Designing an antibody against an Arc family DNA-binding protein

How can a binder satisfy a surface where greasy side chains, charged groups and exposed backbone lie side by side? Covering the greasy parts releases water, but any polar group buried along with them needs a new partner. That is the problem posed by a patch of strands and loops on an Arc family DNA-binding protein from Periweissella beninensis.

Target sequence: MSDEKRFLLRLSQDLYDQISELARKDHRSVNSYIVNLLAQQLPINNFEDRHIIKQIINGASLDLVNNLVYVNGIYYRFKTDNNLSIDISANYCIVATDGNLLTLQRV

Starting antibody Fv: VH: EVQLVQSGAEVKKPGESLRISCKGSGYSFTSSFPEWVRQMPGKGLEWMGDIIPKYGSITYSPSFQGHVTISADKSISTAYLQWSSLKASDTAMYYCARLSFAGNHPIIYWGQGTLVTVSS VL: DIVMTQTPLSLPVTPGEPASISCKSSQSLLSSNSNIQALTWYLQKPGQSPQLLIYWASNRASGVPDRFSGSGSGTDFTLKISRVEAEDVGVYYCQNAVGLPWTFGQGTKLEIK

Predicted starting complex, target first:
């Protein structure tokens, strides 16, 4: 479960149009694309220091719209180890990392 | 039936190299998480590190980082623990363990242990 | 790294009586992404490899008798044996399983008086 904060973001029309087109090409909503872009810019240099391999994540805690998960104060992208979709009622184990991308194995 | 069989006891001298093994059967090796645990004579358990063979992901306890090497050979379902130069302080029992998530919860199996004695 | 502290370190018990072992962690073992208390208990019987007793703080592993129960949350955990039997002799370890590196408590040696 995550808490969300809502606020107004003001963008130039040109910036919005660029982001909107990129989001469309990436098969994401504009909100999802912006959130992912911001998460990628946050410092992830403490990733290895946190030793998050083998942490258990419930499927319900995954943000399937934005393709993000909040782990130890940091947003990561994720994929499954078998390319199957996430079952929100299942638990997943972090089995690999590649930068801010986590590989999840169903428990 | 899940089994973890470790290589036999070793008597070595300081400065020698050593690789001990842990061979698993009765489970998918690539879907499990081999781990190594040290128990010094008369002491408690110390987690040394693990490997996830499918991804080659290796994590060491800080106390063992740089002192041992963990590896695996998926083709023969075997995990290894290796020293390039043994010290007398490496005398201990070494267990392998395997973490699996069969049944949607953790299951941990243990090998029988490998006694390593390092003395002059 | 998470420090795991067990008390007592030595526990002599008369057969048929209860036993209780405390395990405290230096940090919370709550996995917020799964709401799991990631604390594991092991028993190492004399001359044997460790064996899993309790996973996720309170769940008995397969084949573990009902007299064993685990409880606790956050940083404070307890293993209870309702009626100690001779076969329960050995060293009990708690383990952090919330994050790497995994760490063990010092062990509690349970002995029959």
């Amino acid at each position: 479960m995550s808490d969300e904060k809502r606020f107004l973001l003001r963008l130039s029309q040109d910036l919005y149009d660029q982001i909107s087109e990129l989001a469309r090409k990436d098969h994401r909503s504009v909100n999802s694309y912006i959130v992912n872009l911001l998460a990628q810019q946050l410092p992830i240099n403490n990733f290895e220091d946190r030793h998050i391999i083998k942490q258990i994540i419930n499927g319900a805690s995954l943000d399937l719209v934005n393709n993000l998960v909040y782990v130890n104060g940091i947003y990561y992208r994720f994929k499954t180890d078998n390319n199957l979709s996430i079952d929100i009622s299942a638990n997943y184990c972090i089995v690999a990392t590649d930068g801010n991308l986590l590989t999840l194995q169903r428990v | 039936e899940v089994q973890l069989v470790q290589s036999g006891a070793e008597v070595k001298k300081p400065g020698e190299s050593l690789r001990i093994s842990c061979k698993g059967s009765g489970y998918s090796f690539t879907s499990s998480f081999p781990e190594w645990v040290r128990q010094m004579p008369g002491k408690g358990l110390e987690w040394m590190g693990d490997i996830i063979p499918k991804y080659g992901s290796i994590t060491y306890s800080p106390s063992f980082q740089g002192h041992v090497t963990i590896s695996a050979d998926k083709s023969i379902s075997t995990a290894y623990l290796q020293w390039s130069s043994l010290k007398a302080s490496d005398t201990a029992m070494y267990y392998c363990a395997r973490l699996s998530f069969a049944g949607n919860h953790p299951i941990i199996y243990w090998g029988q242990g490998t006694l390593v004695t390092v003395s002059s | 790294d998470i420090v795991m502290t067990q008390t007592p370190l030595s526990l002599p018990v008369t057969p048929g009586e209860p036993a209780s072992i405390s395990c405290k962690s230096s940090q919370s073992l709550l996995s917020s992404n799964s709401n799991i208390q990631a604390l594991t208990w092991y028993l190492q019987k004399p001359g044997q490899s460790p064996q899993l007793l309790i996973y996720w703080a309170s769940n008995r592993a397969s084949g573990v008798p009902d007299r064993f129960s685990g409880s606790g949350s956050g940083t404070d955990f307890t293993l209870k044996i309702s009626r100690v039997e001779a076969e329960d002799v050995g060293v009990y370890y708690c383990q952090n399983a919330v994050g790497l590196p995994w760490t063990f408590g010092q062990g509690t040696k349970l002995e029959i008086k």

HC and LC mark the binder's heavy and light chains, each numbered sequentially rather than by an antibody convention. All structures and binding changes here come from computed predictions of each variant's interface, not from measurements.

At the start, target K54 forms salt bridges with HC E35 and HC D50, while HC F33, HC L99 and LC W102 lie against it. Heavy-chain loops cover target V95 and V107, and the first light-chain loop follows target I56 to N58. Each mutant is made from the best design so far.

LC S31, in CDR-L1, hydrogen bonds to the backbone of target I56. Is LC S31N good or bad for binding? Bad, by prediction, so serine stays. The mutant cannot be placed reliably on the target, leaving its contacts unknown. The longer asparagine may fit poorly where a small hydroxyl reaches the backbone.

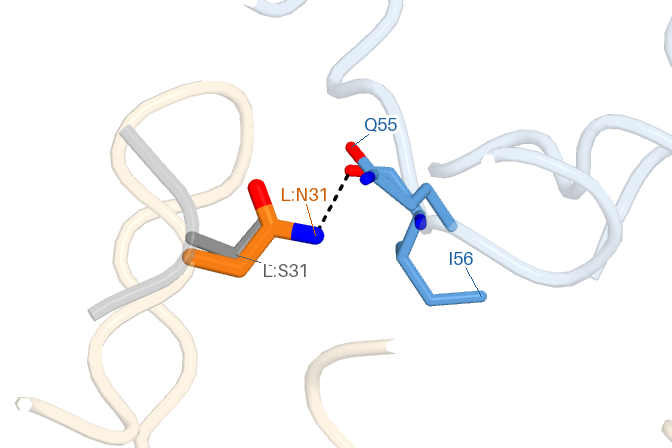
LC S31N beside target Q55 and I56, with the old side chain gray, the new one orange and target residues blue. The close-ups each come from a single predicted structure, whose polar contacts are dashed; the discussion ignores those that don't recur across predictions.

HC Y55, in CDR-H2, rests against target V95, A96 and T103. Does HC Y55Q hurt binding? Yes, predicted binding falls, and tyrosine is kept. No dependable bound structure emerges, but a flexible amide is plausibly a poor substitute for a broad ring over these small side chains.

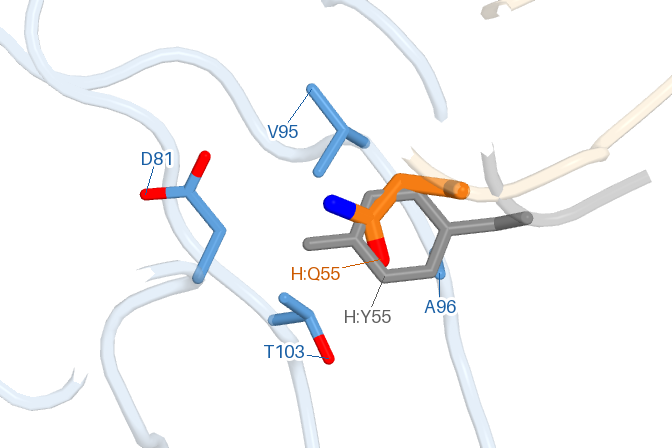
HC Y55Q with target D81, V95, A96 and T103.

How does HC Y55R, replacing the same ring on the same patch, affect the bound state? It is predicted to be greatly destabilised, and the mutation is dropped. The binding geometry is again uncertain. Although target D81 is nearby, a positive charge apparently cannot make up for lost aromatic packing.

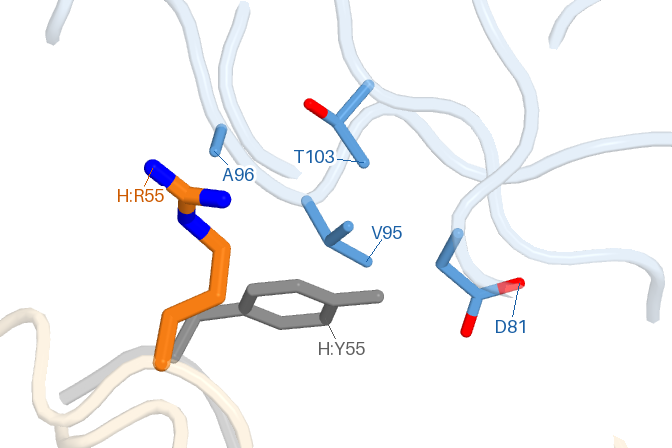
HC Y55R with target D81, V95, A96 and T103.

HC N104, in CDR-H3, lies against target V107. Would HC N104S be expected to raise or lower binding? Neither, most likely, so asparagine stays. Serine exchanges the packing for a hydrogen bond to the backbone of target V107, seemingly an even trade.

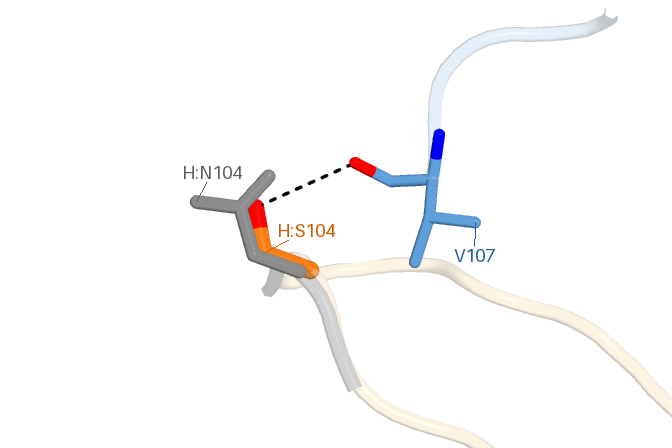
HC N104S beside target V107.

HC L99, also in CDR-H3, sits against target K54. Would HC L99R make the binder worse or better? Much worse, the prediction says, and leucine remains. There is no trustworthy picture of this complex. Arginine could crowd the target lysine, repel it or compete for its acidic partners.

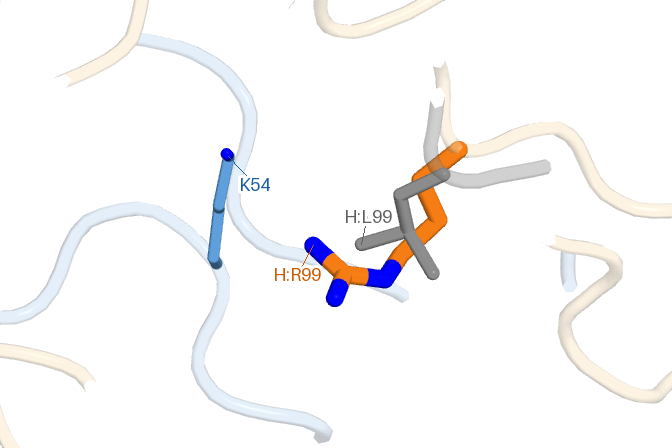
HC L99R beside target K54.

HC N104G removes the side chain that meets target V107. Is that good or bad for binding? Neither, as modelled, and the starting design stands. Glycine only grazes the valine, suggesting that the asparagine's packing contributes little.

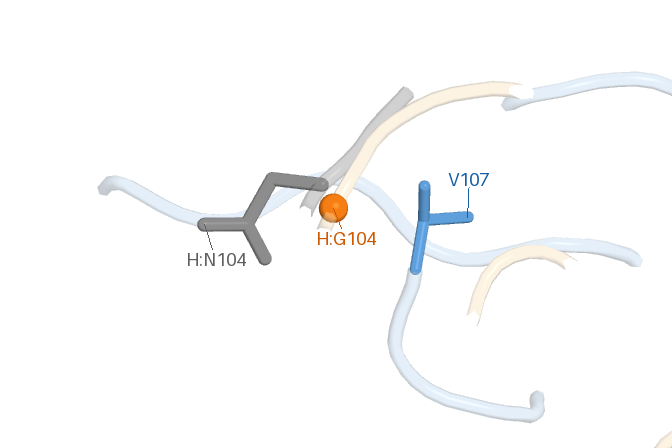
HC N104G beside target V107.

HC I52, in CDR-H2, contacts target V95. Does HC I52F hurt binding? No, it is predicted to help greatly, and this mutant becomes the best design so far. Phenylalanine still covers target V95. Around it, HC F33 gains contact with target I53, the backbone of HC S31 hydrogen bonds to target Q105, and HC K54 bonds to the backbone of target D81. The larger, flatter side chain may fill this hydrophobic spot better and settle the neighbouring loops.

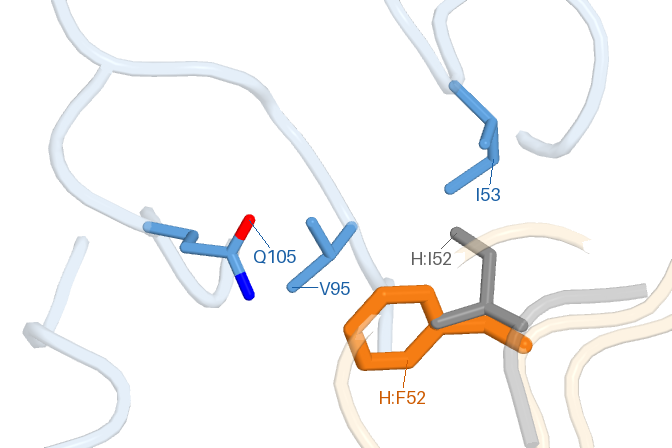
HC I52F with target I53, V95 and Q105.

In this new design, HC S57 of CDR-H2 only brushes target V95 and A96. What does HC S57T do to the bound state? Its computed stability is essentially unaltered, so serine is retained. Threonine touches target I53 and hydrogen bonds to the backbone of target V95. These added contacts do not explain the lack of a gain.

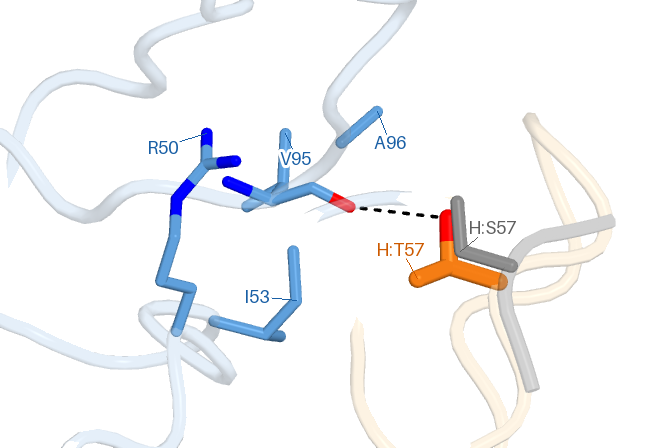
HC S57T with target R50, I53, V95 and A96.

HC F101, in CDR-H3, spans target I56, C93 and V107. Should HC F101Y raise or lower binding relative to the best design so far? It is expected to do neither, and is not adopted. Tyrosine covers the same residues. Elsewhere, HC S57 gains a hydrogen bond to the backbone of target V95, while LC S34 loses contact with target I57. The shared ring probably does the work, with the hydroxyl adding little.

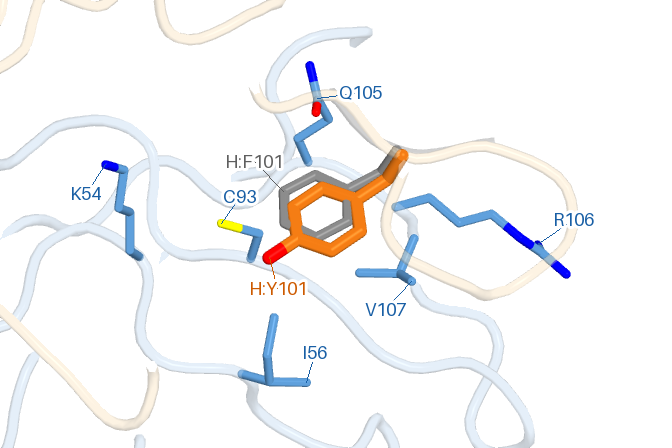
HC F101Y with target residues including I56, C93 and V107.

Would HC F101R, putting a charged chain in place of that ring, make the binder worse or better? Far worse, according to the prediction, so phenylalanine stays. Arginine keeps target V107 but loses I56 and C93. LC S34 also parts from target I57, and LC W56 from target V107. A charge that prefers water seems ill suited to this nonpolar patch.

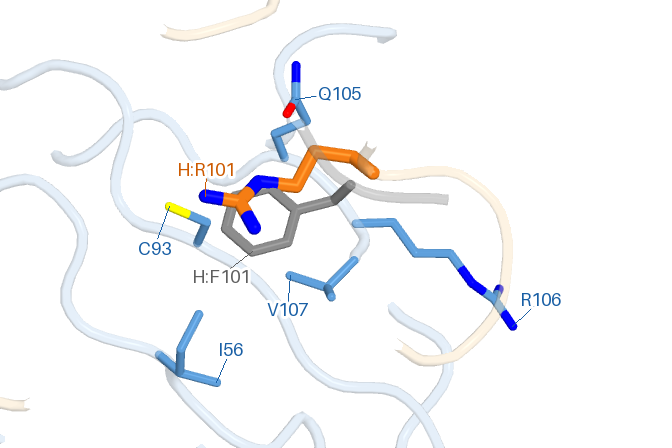
HC F101R with target residues including I56, C93 and V107.

HC S57D places an acid where serine lightly touches target V95 and A96. Good or bad for binding? Neither, by prediction, and it is not carried forward. Aspartate forms a salt bridge with target R50, contacts target A96 and hydrogen bonds to the backbone of target T97. HC T59 and HC P62 reach target F47, and HC T59 bonds to target R50, but HC Y55 loses target V95. That loss and the cost of stripping water from charges may cancel the gains.

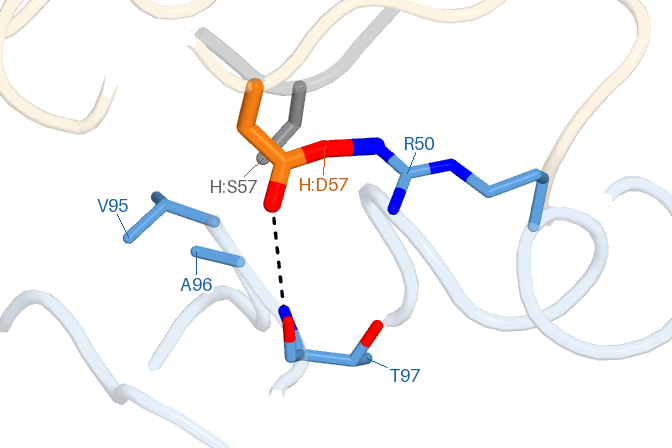
HC S57D with target R50, V95, A96 and T97.

HC F33, in CDR-H1, lies across target I53, K54 and V95. Does HC F33M hurt binding? Yes, modelled binding drops sharply, and the ring is kept. Methionine holds target K54 and V95 but misses I53, and HC Y55 slips off target V95. A rigid ring may brace this cluster in a way that a flexible chain cannot, even a hydrophobic one.

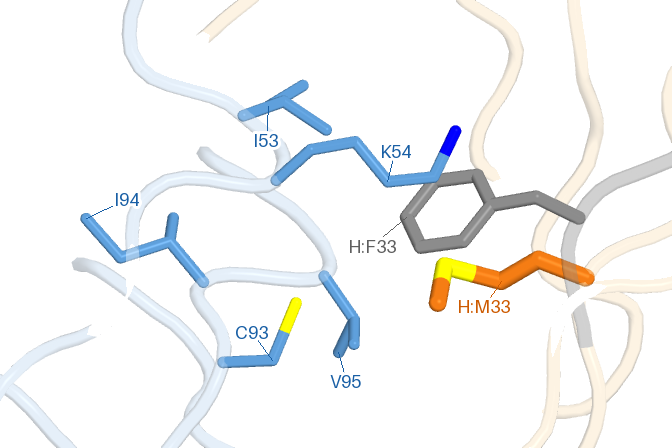
HC F33M with target residues including I53, K54 and V95.

LC W102, in CDR-L3, presses against target K54. How would you characterise the impact of LC W102E on the bound state? It is predicted to be stabilised, making this mutant, which also carries HC I52F, the best design so far. Glutamate forms a salt bridge with target K54, and both touches and hydrogen bonds to target H51. Pairing with these polar groups probably offers more than tryptophan's bulk does.

The surroundings shift too. HC F33 reaches target C93, HC S57 bonds to the backbone of target V95, and LC Q27 bonds to target D49. In exchange, HC K54 loses its bond to the backbone of target D81, HC L99 eases away from target K54, and LC L100 leaves target I53.

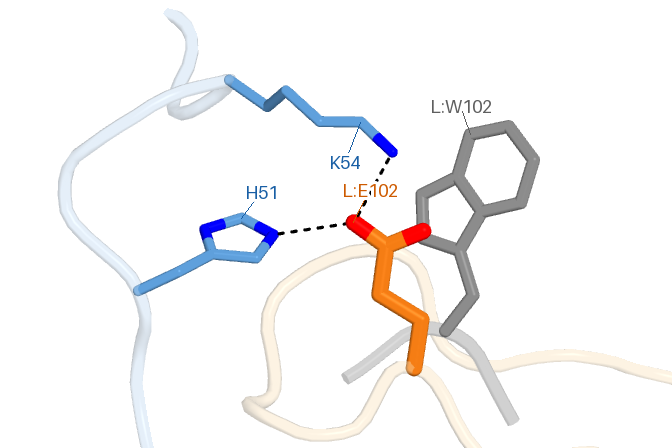
LC W102E with target H51 and K54.

With LC E102 in place, HC F101 still covers target I56, C93 and V107. Would HC F101Y now raise or lower binding? Predicted binding is about the same, so phenylalanine remains. Tyrosine preserves those contacts, although LC S31 loses its hydrogen bond to the backbone of target I56. Either aromatic ring appears to serve.

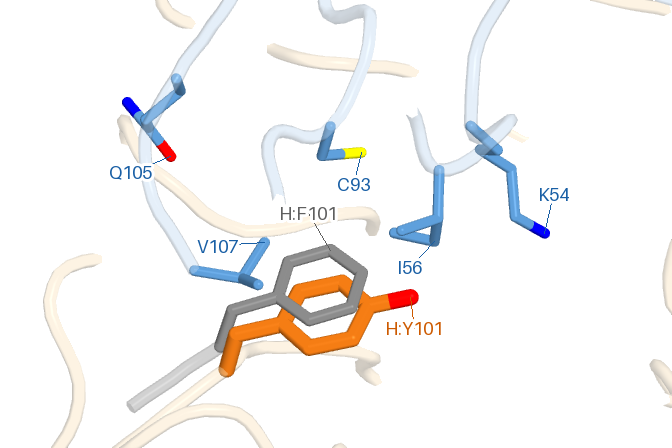
HC F101Y with target residues including K54, I56, C93 and V107.

HC N104 now shares a backbone-to-backbone hydrogen bond with target V107. Would HC N104Y make the binder worse or better? Worse, as computed, and it is set aside. Tyrosine leans on the valine in place of that bond, and HC L99 regains its packing with target K54. However, hydrogen bonds from LC Q27 to target D49 and from the LC L30 backbone to target R50 disappear. Since serine and glycine are tolerated in the starting design, the trouble may be bulk that shifts the binder.

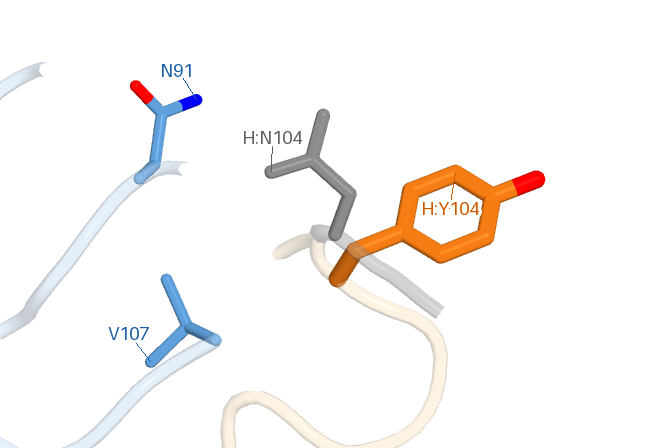
HC N104Y with target N91 and V107.

HC L99 makes only glancing contact with target K54 in the best design so far. Is HC L99Q good or bad for binding? The prediction is bad, so leucine stays. Glutamine likewise skims the lysine, but HC D50 loses its packing there, and the bonds from LC Q27 to target D49 and LC L30 to target R50 are lost. Leucine may provide a nonpolar support that shapes the site despite little direct contact.

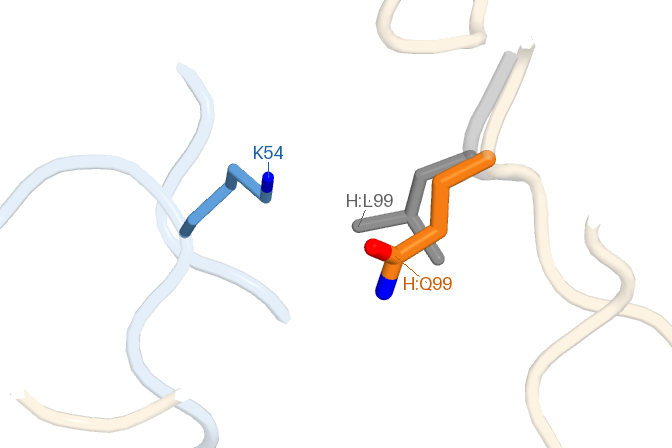
HC L99Q beside target K54.

Does HC F101M, replacing the ring over target I56, C93 and V107, hurt binding? Yes, it is expected to weaken it, and is not kept. Methionine reaches target I56 and V107 but not C93. HC N104 gains packing with target V107, while LC Q27, LC L30 and LC S31 lose hydrogen bonds to target D49, R50 and I56, respectively. Together with the tyrosine and arginine mutants, this suggests that the patch needs a ring's breadth as well as nonpolar character.

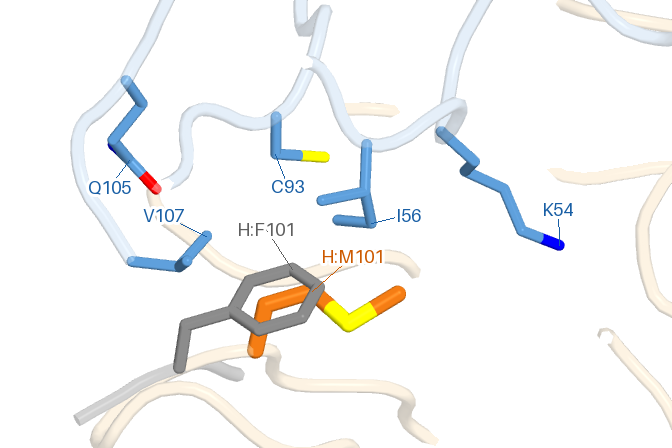
HC F101M with target residues including I56, C93 and V107.

HC L99Y puts a ring where leucine just reaches target K54. What happens to the bound state? It is destabilised in the prediction, and leucine is retained. Tyrosine does lie against the lysine, but LC Q27 loses its bond to target D49, and the backbones of LC S28 and LC L30 lose theirs to target R50. With arginine and glutamine also disfavoured, this position seems to suit a moderately sized, nonpolar side chain.

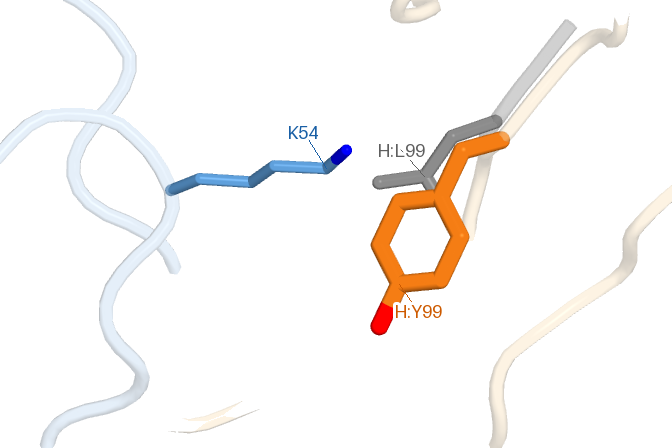
HC L99Y beside target K54.

The best design overall carries HC I52F and LC W102E. Its interface is modelled with confidence, and its predicted binding is far better than that of the starting design.

Final sequence: VH: EVQLVQSGAEVKKPGESLRISCKGSGYSFTSSFPEWVRQMPGKGLEWMGDIFPKYGSITYSPSFQGHVTISADKSISTAYLQWSSLKASDTAMYYCARLSFAGNHPIIYWGQGTLVTVSS VL: DIVMTQTPLSLPVTPGEPASISCKSSQSLLSSNSNIQALTWYLQKPGQSPQLLIYWASNRASGVPDRFSGSGSGTDFTLKISRVEAEDVGVYYCQNAVGLPETFGQGTKLEIK

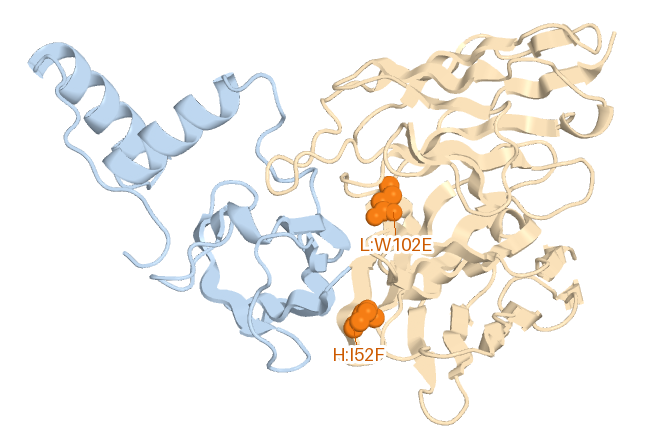
The whole final complex, with the target pale blue, the binder pale orange and the side chains changed by HC I52F and LC W102E as orange spheres.

What does this target want from a binder? The predictions favour aromatic rings over its hydrophobic strand residues: phenylalanine at HC 33 and HC 52 and tyrosine at HC 55 around target V95, with phenylalanine or tyrosine at HC 101 across target I56, C93 and V107. They favour acids around target K54, supplied by HC E35, HC D50 and LC E102, the last also engaging target H51. Leucine is preferred beside that lysine at HC 99, and serine over asparagine at LC 31, against the backbone of target I56.

HC 57 accepts serine, threonine or aspartate, and HC 104 accepts smaller residues, without a predicted gain. The predictions argue against trading the rings at HC 33, HC 55 and HC 101 for flexible chains, putting charge, polarity or bulk at HC 99, and placing a large ring at HC 104. They also discourage gaining a local contact at the expense of the light chain's hydrogen bonds to target D49 and R50.